This site on a secreted Kribbella protein asks a binder to satisfy two kinds of chemistry at once. Its strands expose aliphatic and aromatic side chains interspersed with acidic ones, so a partner must cover hydrophobic surface without leaving nearby carboxylates short of polar partners.

Target sequence: MRSSRIAAALLAGGLVLTATTAPMTATAVPPKKCAVPVATWKFDHDQTGGWWAVTVDMTCNWKYTKEYILSVYNRRTHKSYYFDADPTTDSSYHRVITIPSTPPSARESACVDASATIYGPDTDPLDSQRLRDCFPLSSPA

Starting binder, a 65-residue miniprotein: MSDDKDYTPEEQDKLSVISVKTFVKRLIKDDPEKQKIFEEASKEIKKSKNYFKDFKEFVKELLNQ

Backbone model:
């Protein structure tokens, strides 16, 4: 038997009344959170060939150190195109990574795996946001 | 302006290594050879004066295999 009898009794009688004495707006969430990382990719070319420009942006509204980690890799082989880990007090992280395009017959993809993390004093994460997103490397038509 | 930092440079290096280890273990979880290399090399790097820099360069080499 779960605690449903205890929860029902508390909700029906006492907790609802005590909750009305605490103003919700007085406990506004502090601005101590990271945004989910953003990655976009754009195809470009010149007379020598084509490539993908991968733009990654991460932000954390945090006064102290943030851990920004970025990995861009081939989906099939896991071979790295780019890896970076940047501990910084900066509120933003921005990178542009270029990856050569492939012929459509190669059917290769790249993945962007990015995280932004802030830590408390006991090495427990206070907030951590992650993106993993993949896209085809073949030249578009 | 408050510029109190929550960590010393040494504490920051430890947190950065923990964060990167967690991230990398996820990336290599299906590759036992890379897992073995990662564990062995991580032990050797911890004595470096430039601990996090050397660790990051090692990770780049590992993932580029």
């Amino acid at each position: 038997m779960r605690s449903s009898r205890i929860a029902a009794a508390l909700l029906a009688g006492g907790l609802v009344l005590t909750a009305t004495t605490a103003p919700m707006t007085a406990t506004a969430v502090p601005p101590k959170k990271c945004a989910v990382p953003v990655a976009t990719w754009k195809f470009d070319h010149d007379q020598t060939g084509g490539w993908w420009a991968v733009t990654v942006d991460m932000t954390c509204n945090w006064k102290y150190t943030k851990e920004y980690i970025l990995s861009v890799y081939n989906r099939r082989t896991h071979k790295s195109y780019y890896f970076d880990a940047d501990p910084t007090t900066d509120s933003s992280y921005h990178r542009v990574i270029t990856i050569p395009s492939t012929p459509p017959s190669a059917r290769e993809s790249a993945c962007v795996d990015a995280s932004a993390t802030i830590y408390g004093p006991d090495t427990d994460p206070l907030d951590s946001q992650r993106l993993r997103d993949c896209f085809p490397l073949s030249s578009p038509a | 302006m408050s510029d109190d930092k929550d960590y010393t440079p040494e504490e920051q290096d430890k947190l950065s290594v923990i964060s990167v280890k967690t991230f990398v273990k996820r990336l290599i979880k299906d590759d036992p050879e890379k897992q073995k290399i990662f564990e062995e090399a991580s032990k050797e790097i911890k004595k470096s004066k430039n601990y996090f820099k050397d660790f990051k360069e090692f990770v780049k080499e590992l993932l580029n295999q």

The binder meets the site with its N-terminal loop and helices 1 and 3. Each trial mutates the parent sequence, meaning the best design so far, and is compared with it. All structures and binding outcomes here are computational estimates, and none has been measured.

## Trial 1: F23→V

With F23→V, predicted binding is weaker. In helix 1 of the binder, F23 rests against the target's I69, S71, F83, D113 and S115. The valine variant cannot be placed reliably, perhaps because so short a side chain cannot span that patch. The starting design remains the parent sequence.

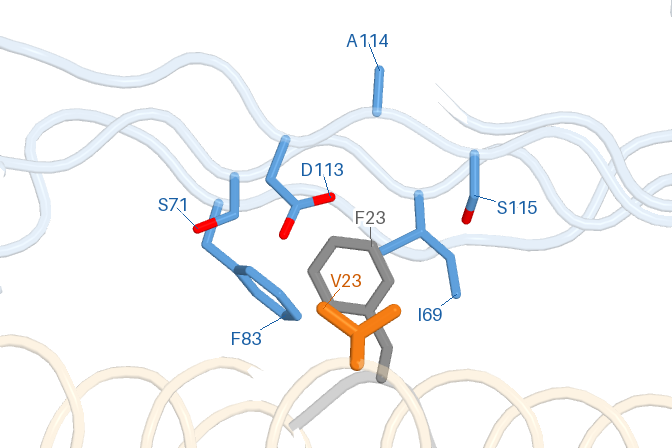
F23→V near target I69, S71, F83, D113 and S115, with the old side chain gray, the new one orange and target residues blue. These views use one predicted model apiece and draw its polar contacts as dashes; some don't hold up in repeat predictions, and the text doesn't count them.

## Trial 2: Q12→N

Q12→N is predicted to diminish binding sharply and is dropped. From helix 1, Q12 hydrogen-bonds to target T65 and E67 and touches P87. Asparagine keeps the amide but is one methylene shorter, which may put those partners out of reach; the model finds no dependable pose.

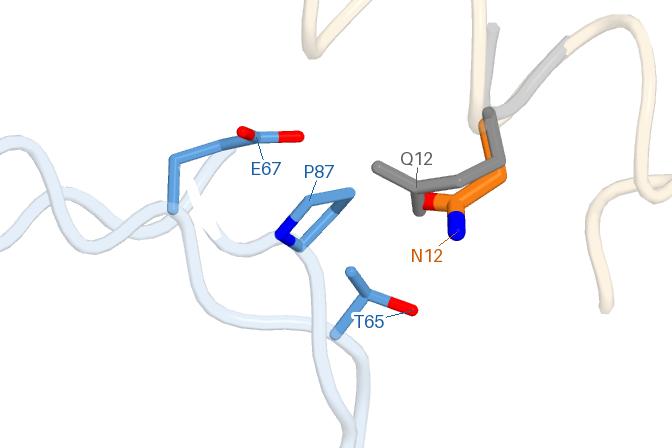
Q12→N laid onto the parent's pose, beside target T65, E67 and P87.

## Trial 3: S16→L

The S16→L variant is far less likely to bind, by the model, and is set aside. One helical turn beyond Q12, S16 also hydrogen-bonds to target E67 and lies against P87. Leucine has no hydroxyl and probably crowds this spot, though its placement is uncertain.

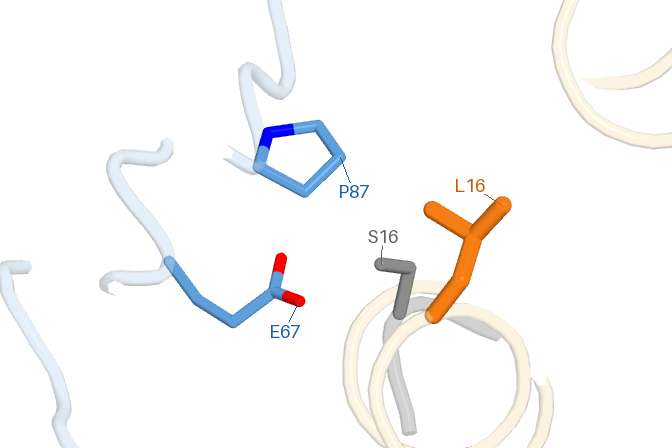
S16→L laid onto the parent's pose, with target E67 and P87.

## Trial 4: Q12→N and L15→I

Together, Q12→N and L15→I are expected to reduce affinity greatly, and the pair is discarded. In the parent sequence, helix 1 residue L15 contacts target Y119 and T123, while Q12 bonds to T65 and E67. No trustworthy pose emerges. Q12→N alone already causes a large predicted loss, so this says little about isoleucine.

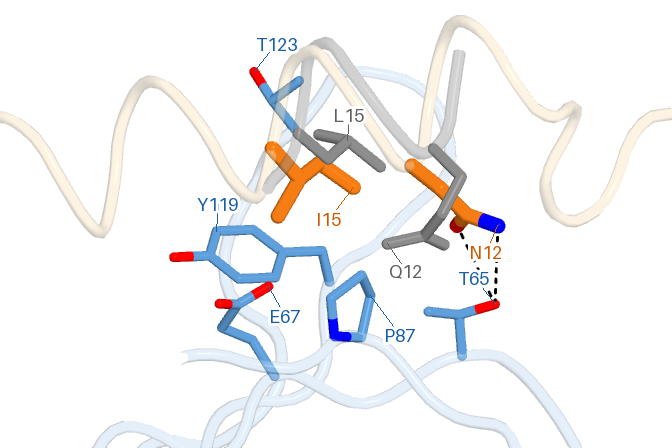
Q12→N and L15→I among target T65, E67, P87, Y119 and T123.

## Trial 5: F23→K

Predicted binding is much weaker with F23→K, which is not kept. Lysine might seem a match for target D113, but the variant has no well-defined position. A flexible, charged chain is presumably a poor substitute for a ring lying against target I69 and F83.

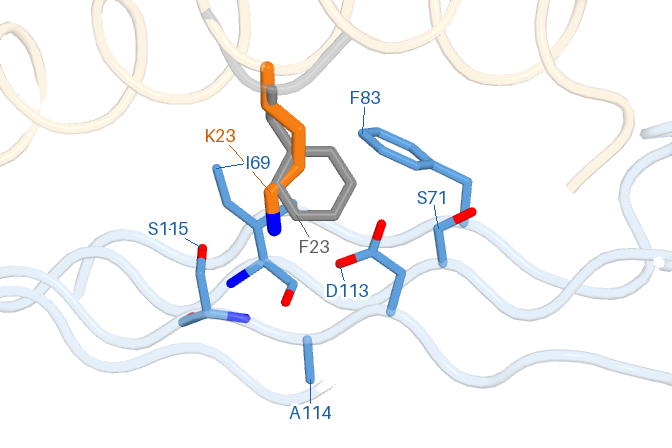
F23→K laid onto the parent's pose, near target I69, F83 and D113.

## Trial 6: K5→S

K5→S is predicted to boost binding substantially. In the binder's N-terminal loop, K5 only grazes target Y64, whereas S5 forms a backbone hydrogen bond with it. The smaller residue may let the loop settle closer to the target. This variant becomes the parent sequence.

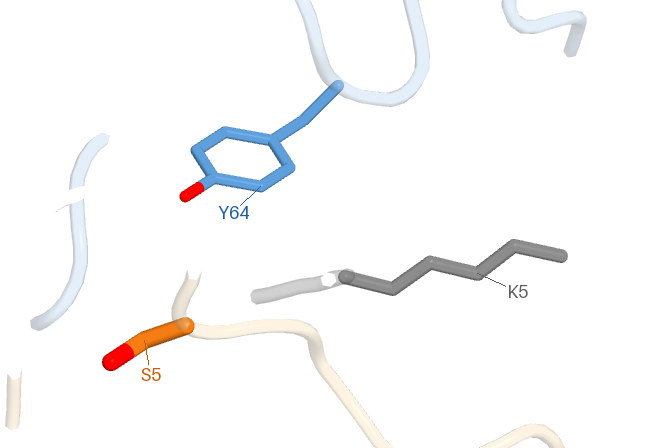
K5→S beside target Y64, with the old binder laid onto the new pose.

## Trial 7: F52→K

F52→K makes the design much less likely to bind, by the model, and is not carried forward. From helix 3, F52 covers target A85 and P87, a small nonpolar patch. Lysine trades the flat ring for a charged chain that probably covers it poorly, and no reliable arrangement is found.

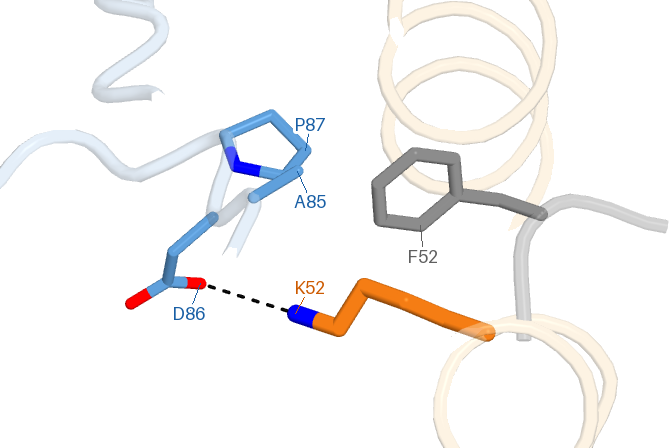
F52→K with target A85, D86 and P87.

## Trial 8: L15→I

On its own, L15→I is expected to enhance affinity. Leucine touches target Y119 and T123, while isoleucine keeps only Y119. Its branching may fit the tyrosine better, but the contacts do not explain the gain. The mutation joins S5 in the parent sequence, and the result points to Q12→N as the liability in trial 4.

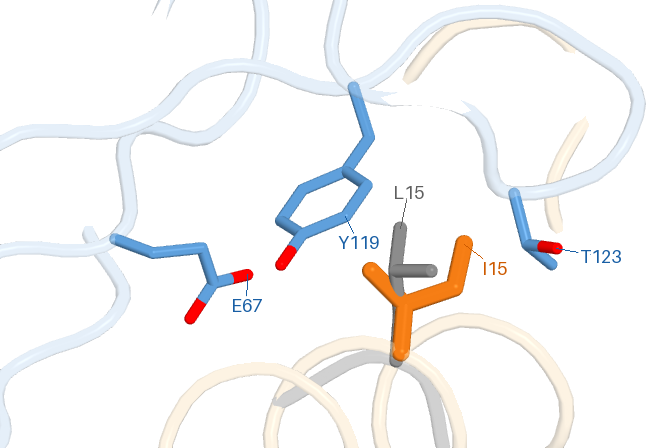
L15→I near target E67, Y119 and T123.

## Trial 9: L27→F and F52→K

Combining L27→F with F52→K leaves predicted binding far weaker, so the parent sequence stands. Helix 1 residue L27 now lies against target S71, Y73 and D113, with a backbone hydrogen bond to H78. The variant has no dependable pose. Removing the F52 ring from target A85 and P87 could account for that, as in trial 7, leaving the effect of F27 unresolved.

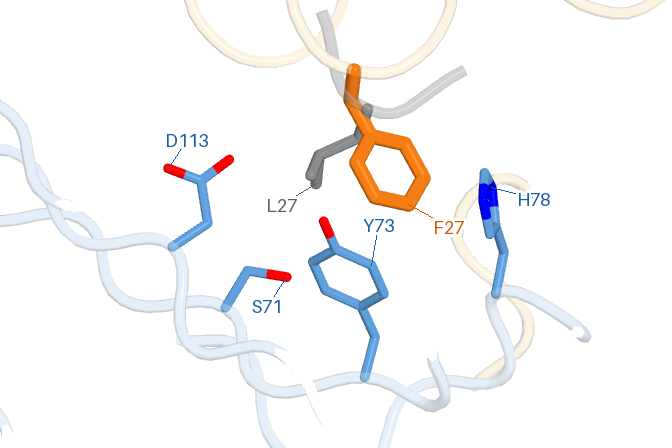
L27→F among target S71, Y73, H78 and D113.

## Trial 10: R26→H and L63→E

R26→H with L63→E is predicted to diminish binding severely, and neither is kept. In helix 1, R26 forms a salt bridge with target D113, despite lying against the like-charged R130. In helix 3, L63 contacts target F83 and shares a backbone hydrogen bond with S80.

Histidine is shorter than arginine and mostly neutral, while glutamate would bring charge to a hydrophobic contact. Either could be responsible, and the pose is too uncertain to tell.

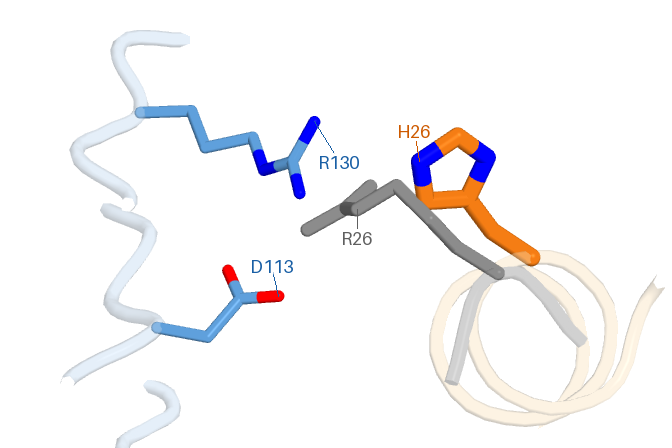
R26→H laid onto the parent's pose, with target D113 and R130.

## Trial 11: F23→Q and F52→Y

A large drop in affinity is expected from F23→Q with F52→Y, and the pair is dropped. Both replace phenylalanine with something more polar: over the target's I69 and F83 patch, where F23 now also reaches A114, and over A85 and P87. The complex is not predicted reliably, and the loss cannot be divided between the mutations.

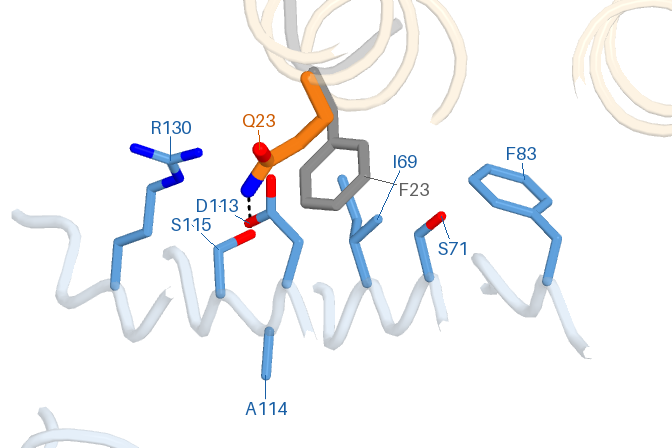
F23→Q near target I69, S71, F83, D113, A114 and S115.

## Trial 12: F52→Y

F52→Y alone also gives much weaker predicted binding and is discarded. Tyrosine retains the ring that meets target A85 and P87, yet the binder's placement becomes uncertain. The added hydroxyl may lack room or a partner. This mutation could suffice to explain trial 11, so glutamine at binder position 23 remains unjudged.

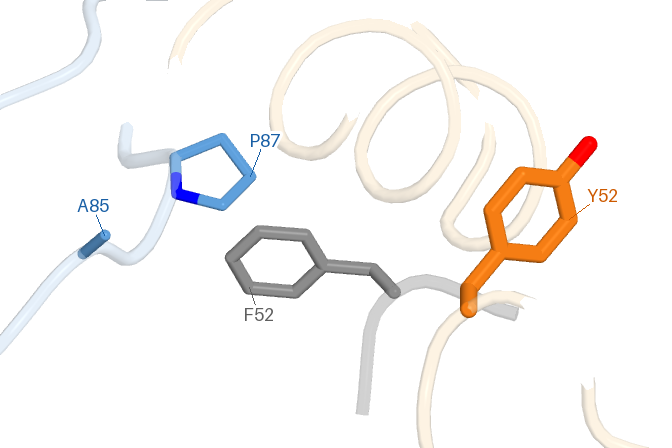
F52→Y beside target A85 and P87.

## Trial 13: F23→T

By the model, F23→T is far less likely to bind, and the parent sequence is unchanged. No convincing pose emerges. Threonine resembles valine in shape but is more polar, and its larger predicted loss, though from a different parent, suggests that the patch around target I69 and F83 needs both bulk and hydrophobicity.

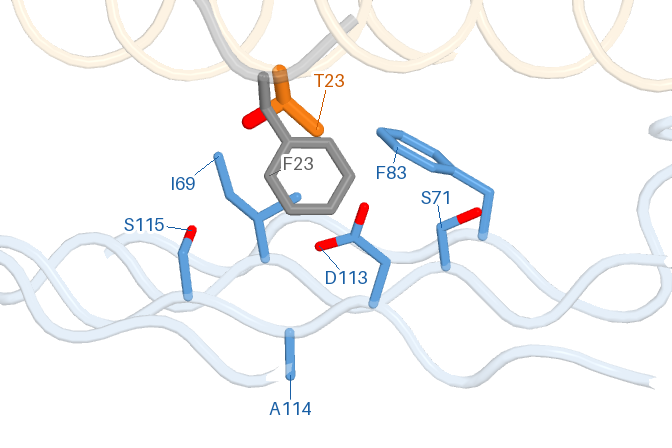
F23→T laid onto the parent's pose, near target I69, S71, F83 and S115.

## Trial 14: L27→F

Taken alone, L27→F is expected to reduce affinity markedly and is set aside. Leucine fits beside target S71, Y73 and D113, whereas the phenylalanine variant cannot be positioned with confidence. The larger, rigid ring may not fit there, even with a tyrosine nearby. Each mutation of trial 9 is therefore unfavorable separately.

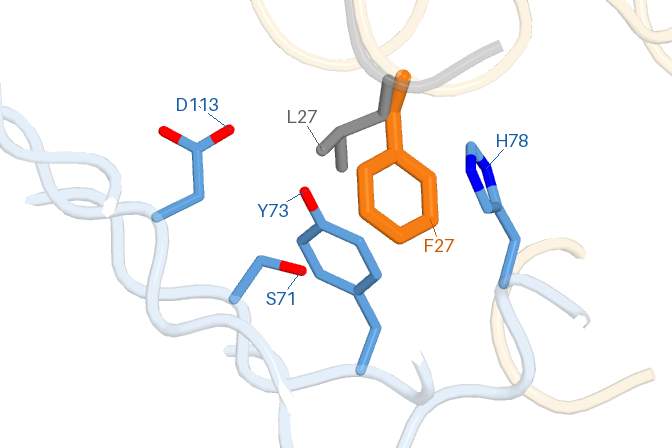
L27→F with target S71, Y73, H78 and D113.

## Trial 15: V17→A and F55→M

With V17→A and F55→M, predicted binding is stronger. Neither position, in helices 1 and 3 respectively, touches the target consistently before or after, so contacts offer no explanation. Alanine favors helices more than valine does, and flexible methionine may ease the binder's internal packing, but neither can be credited individually. Both enter the parent sequence.

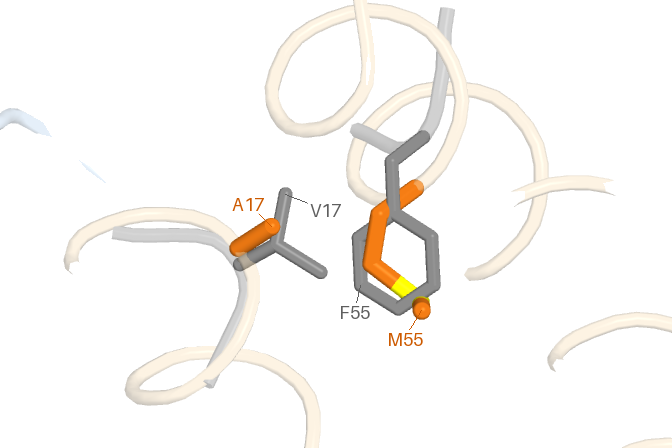
V17→A and F55→M, with no target residue close enough to be drawn.

## Trial 16: S16→T

S16→T is predicted to diminish binding steeply and is not kept. Threonine retains a hydroxyl that could bond to target E67, yet the pose becomes unreliable. Taken with the leucine result, this suggests that the space by target E67 and P87 cannot accommodate even an extra methyl group.

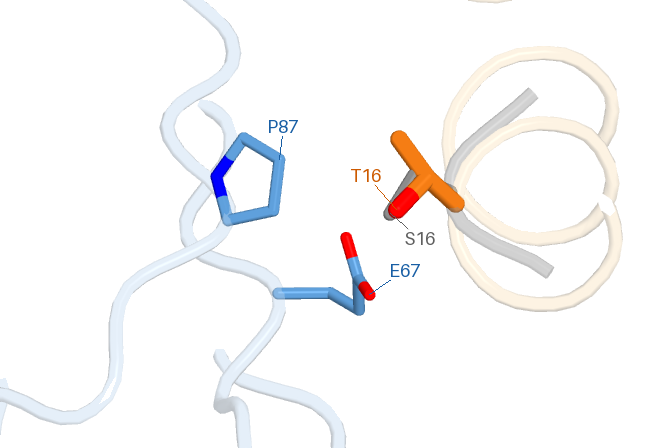
S16→T laid onto the parent's pose, beside target E67 and P87.

## Trial 17: S5→I and Q12→Y

Predicted binding falls a long way with S5→I and Q12→Y, and both are dropped. Binder S5 touches target Y64 in the parent sequence, but I5 makes no lasting contact. Y12 lies against target T65 and P87 without glutamine's hydrogen bonds to T65 and E67.

Elsewhere, binder D6 loses Y64 and S19 loses its packing against Y119, while Y7 gains T123. The new packing seems not to repay these losses, though neither mutation is isolated.

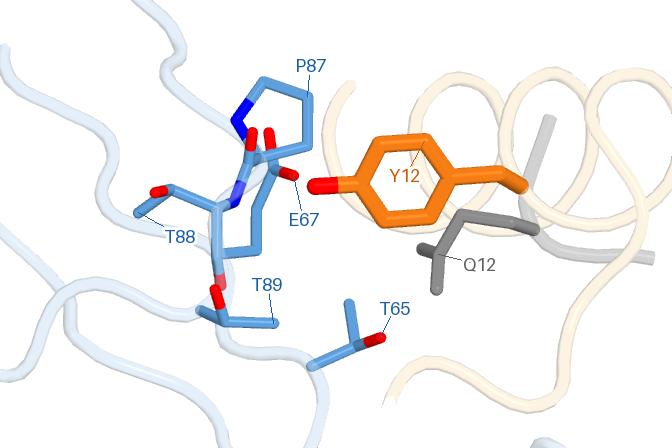
Q12→Y near target T65, E67, P87, T88 and T89.

## Trial 18: F52→I

The F52→I variant is much less likely to bind, by the model, and is discarded. Isoleucine is nonpolar, yet no secure pose is found. Alongside lysine and tyrosine, it suggests that target A85 and P87 suit the particular shape of an unsubstituted phenyl ring.

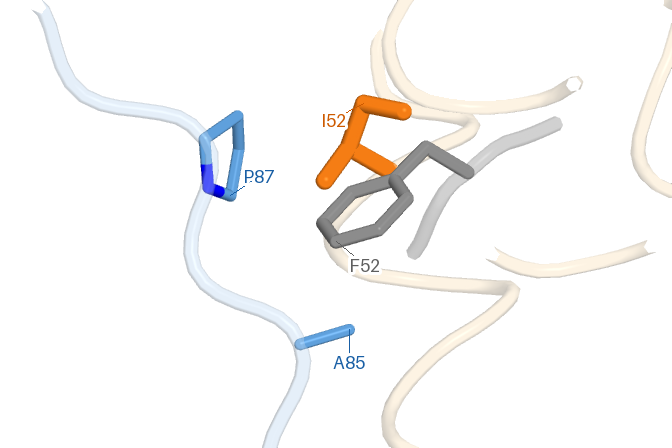
F52→I with target A85 and P87.

## What the target asks of a binder

The best design overall carries K5→S, L15→I, V17→A and F55→M. Its interface is modelled with confidence, and its predicted binding is far stronger than that of the starting design.

Final sequence: MSDDSDYTPEEQDKISAISVKTFVKRLIKDDPEKQKIFEEASKEIKKSKNYFKDMKEFVKELLNQ

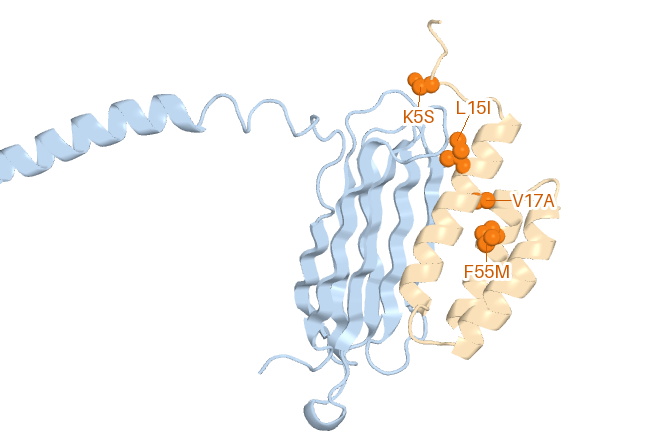
The final complex, with the target pale blue, the binder pale orange and side chains that differ from the start as orange spheres.

The predictions favor phenylalanine at binder position 23, over target I69 and F83, and at position 52, over A85 and P87. Around target E67, they favor the reach of glutamine at 12 and the small hydroxyl side chain of serine at 16. They also prefer serine at 5 beside target Y64, isoleucine at 15 against Y119, leucine at 27, and the pairing of A17 with M55 away from the interface.

Other modelled contacts seem worth preserving, though untested individually: binder Y7 bonding to the backbone of target Y119 and G120, R26 and K56 forming salt bridges with target D113 and D84, and V59 and L63 covering target F83.

The predictions argue against small or charged residues at binder position 23, a shortened amide at 12, added bulk at 16 or 27, and even close substitutes for F52.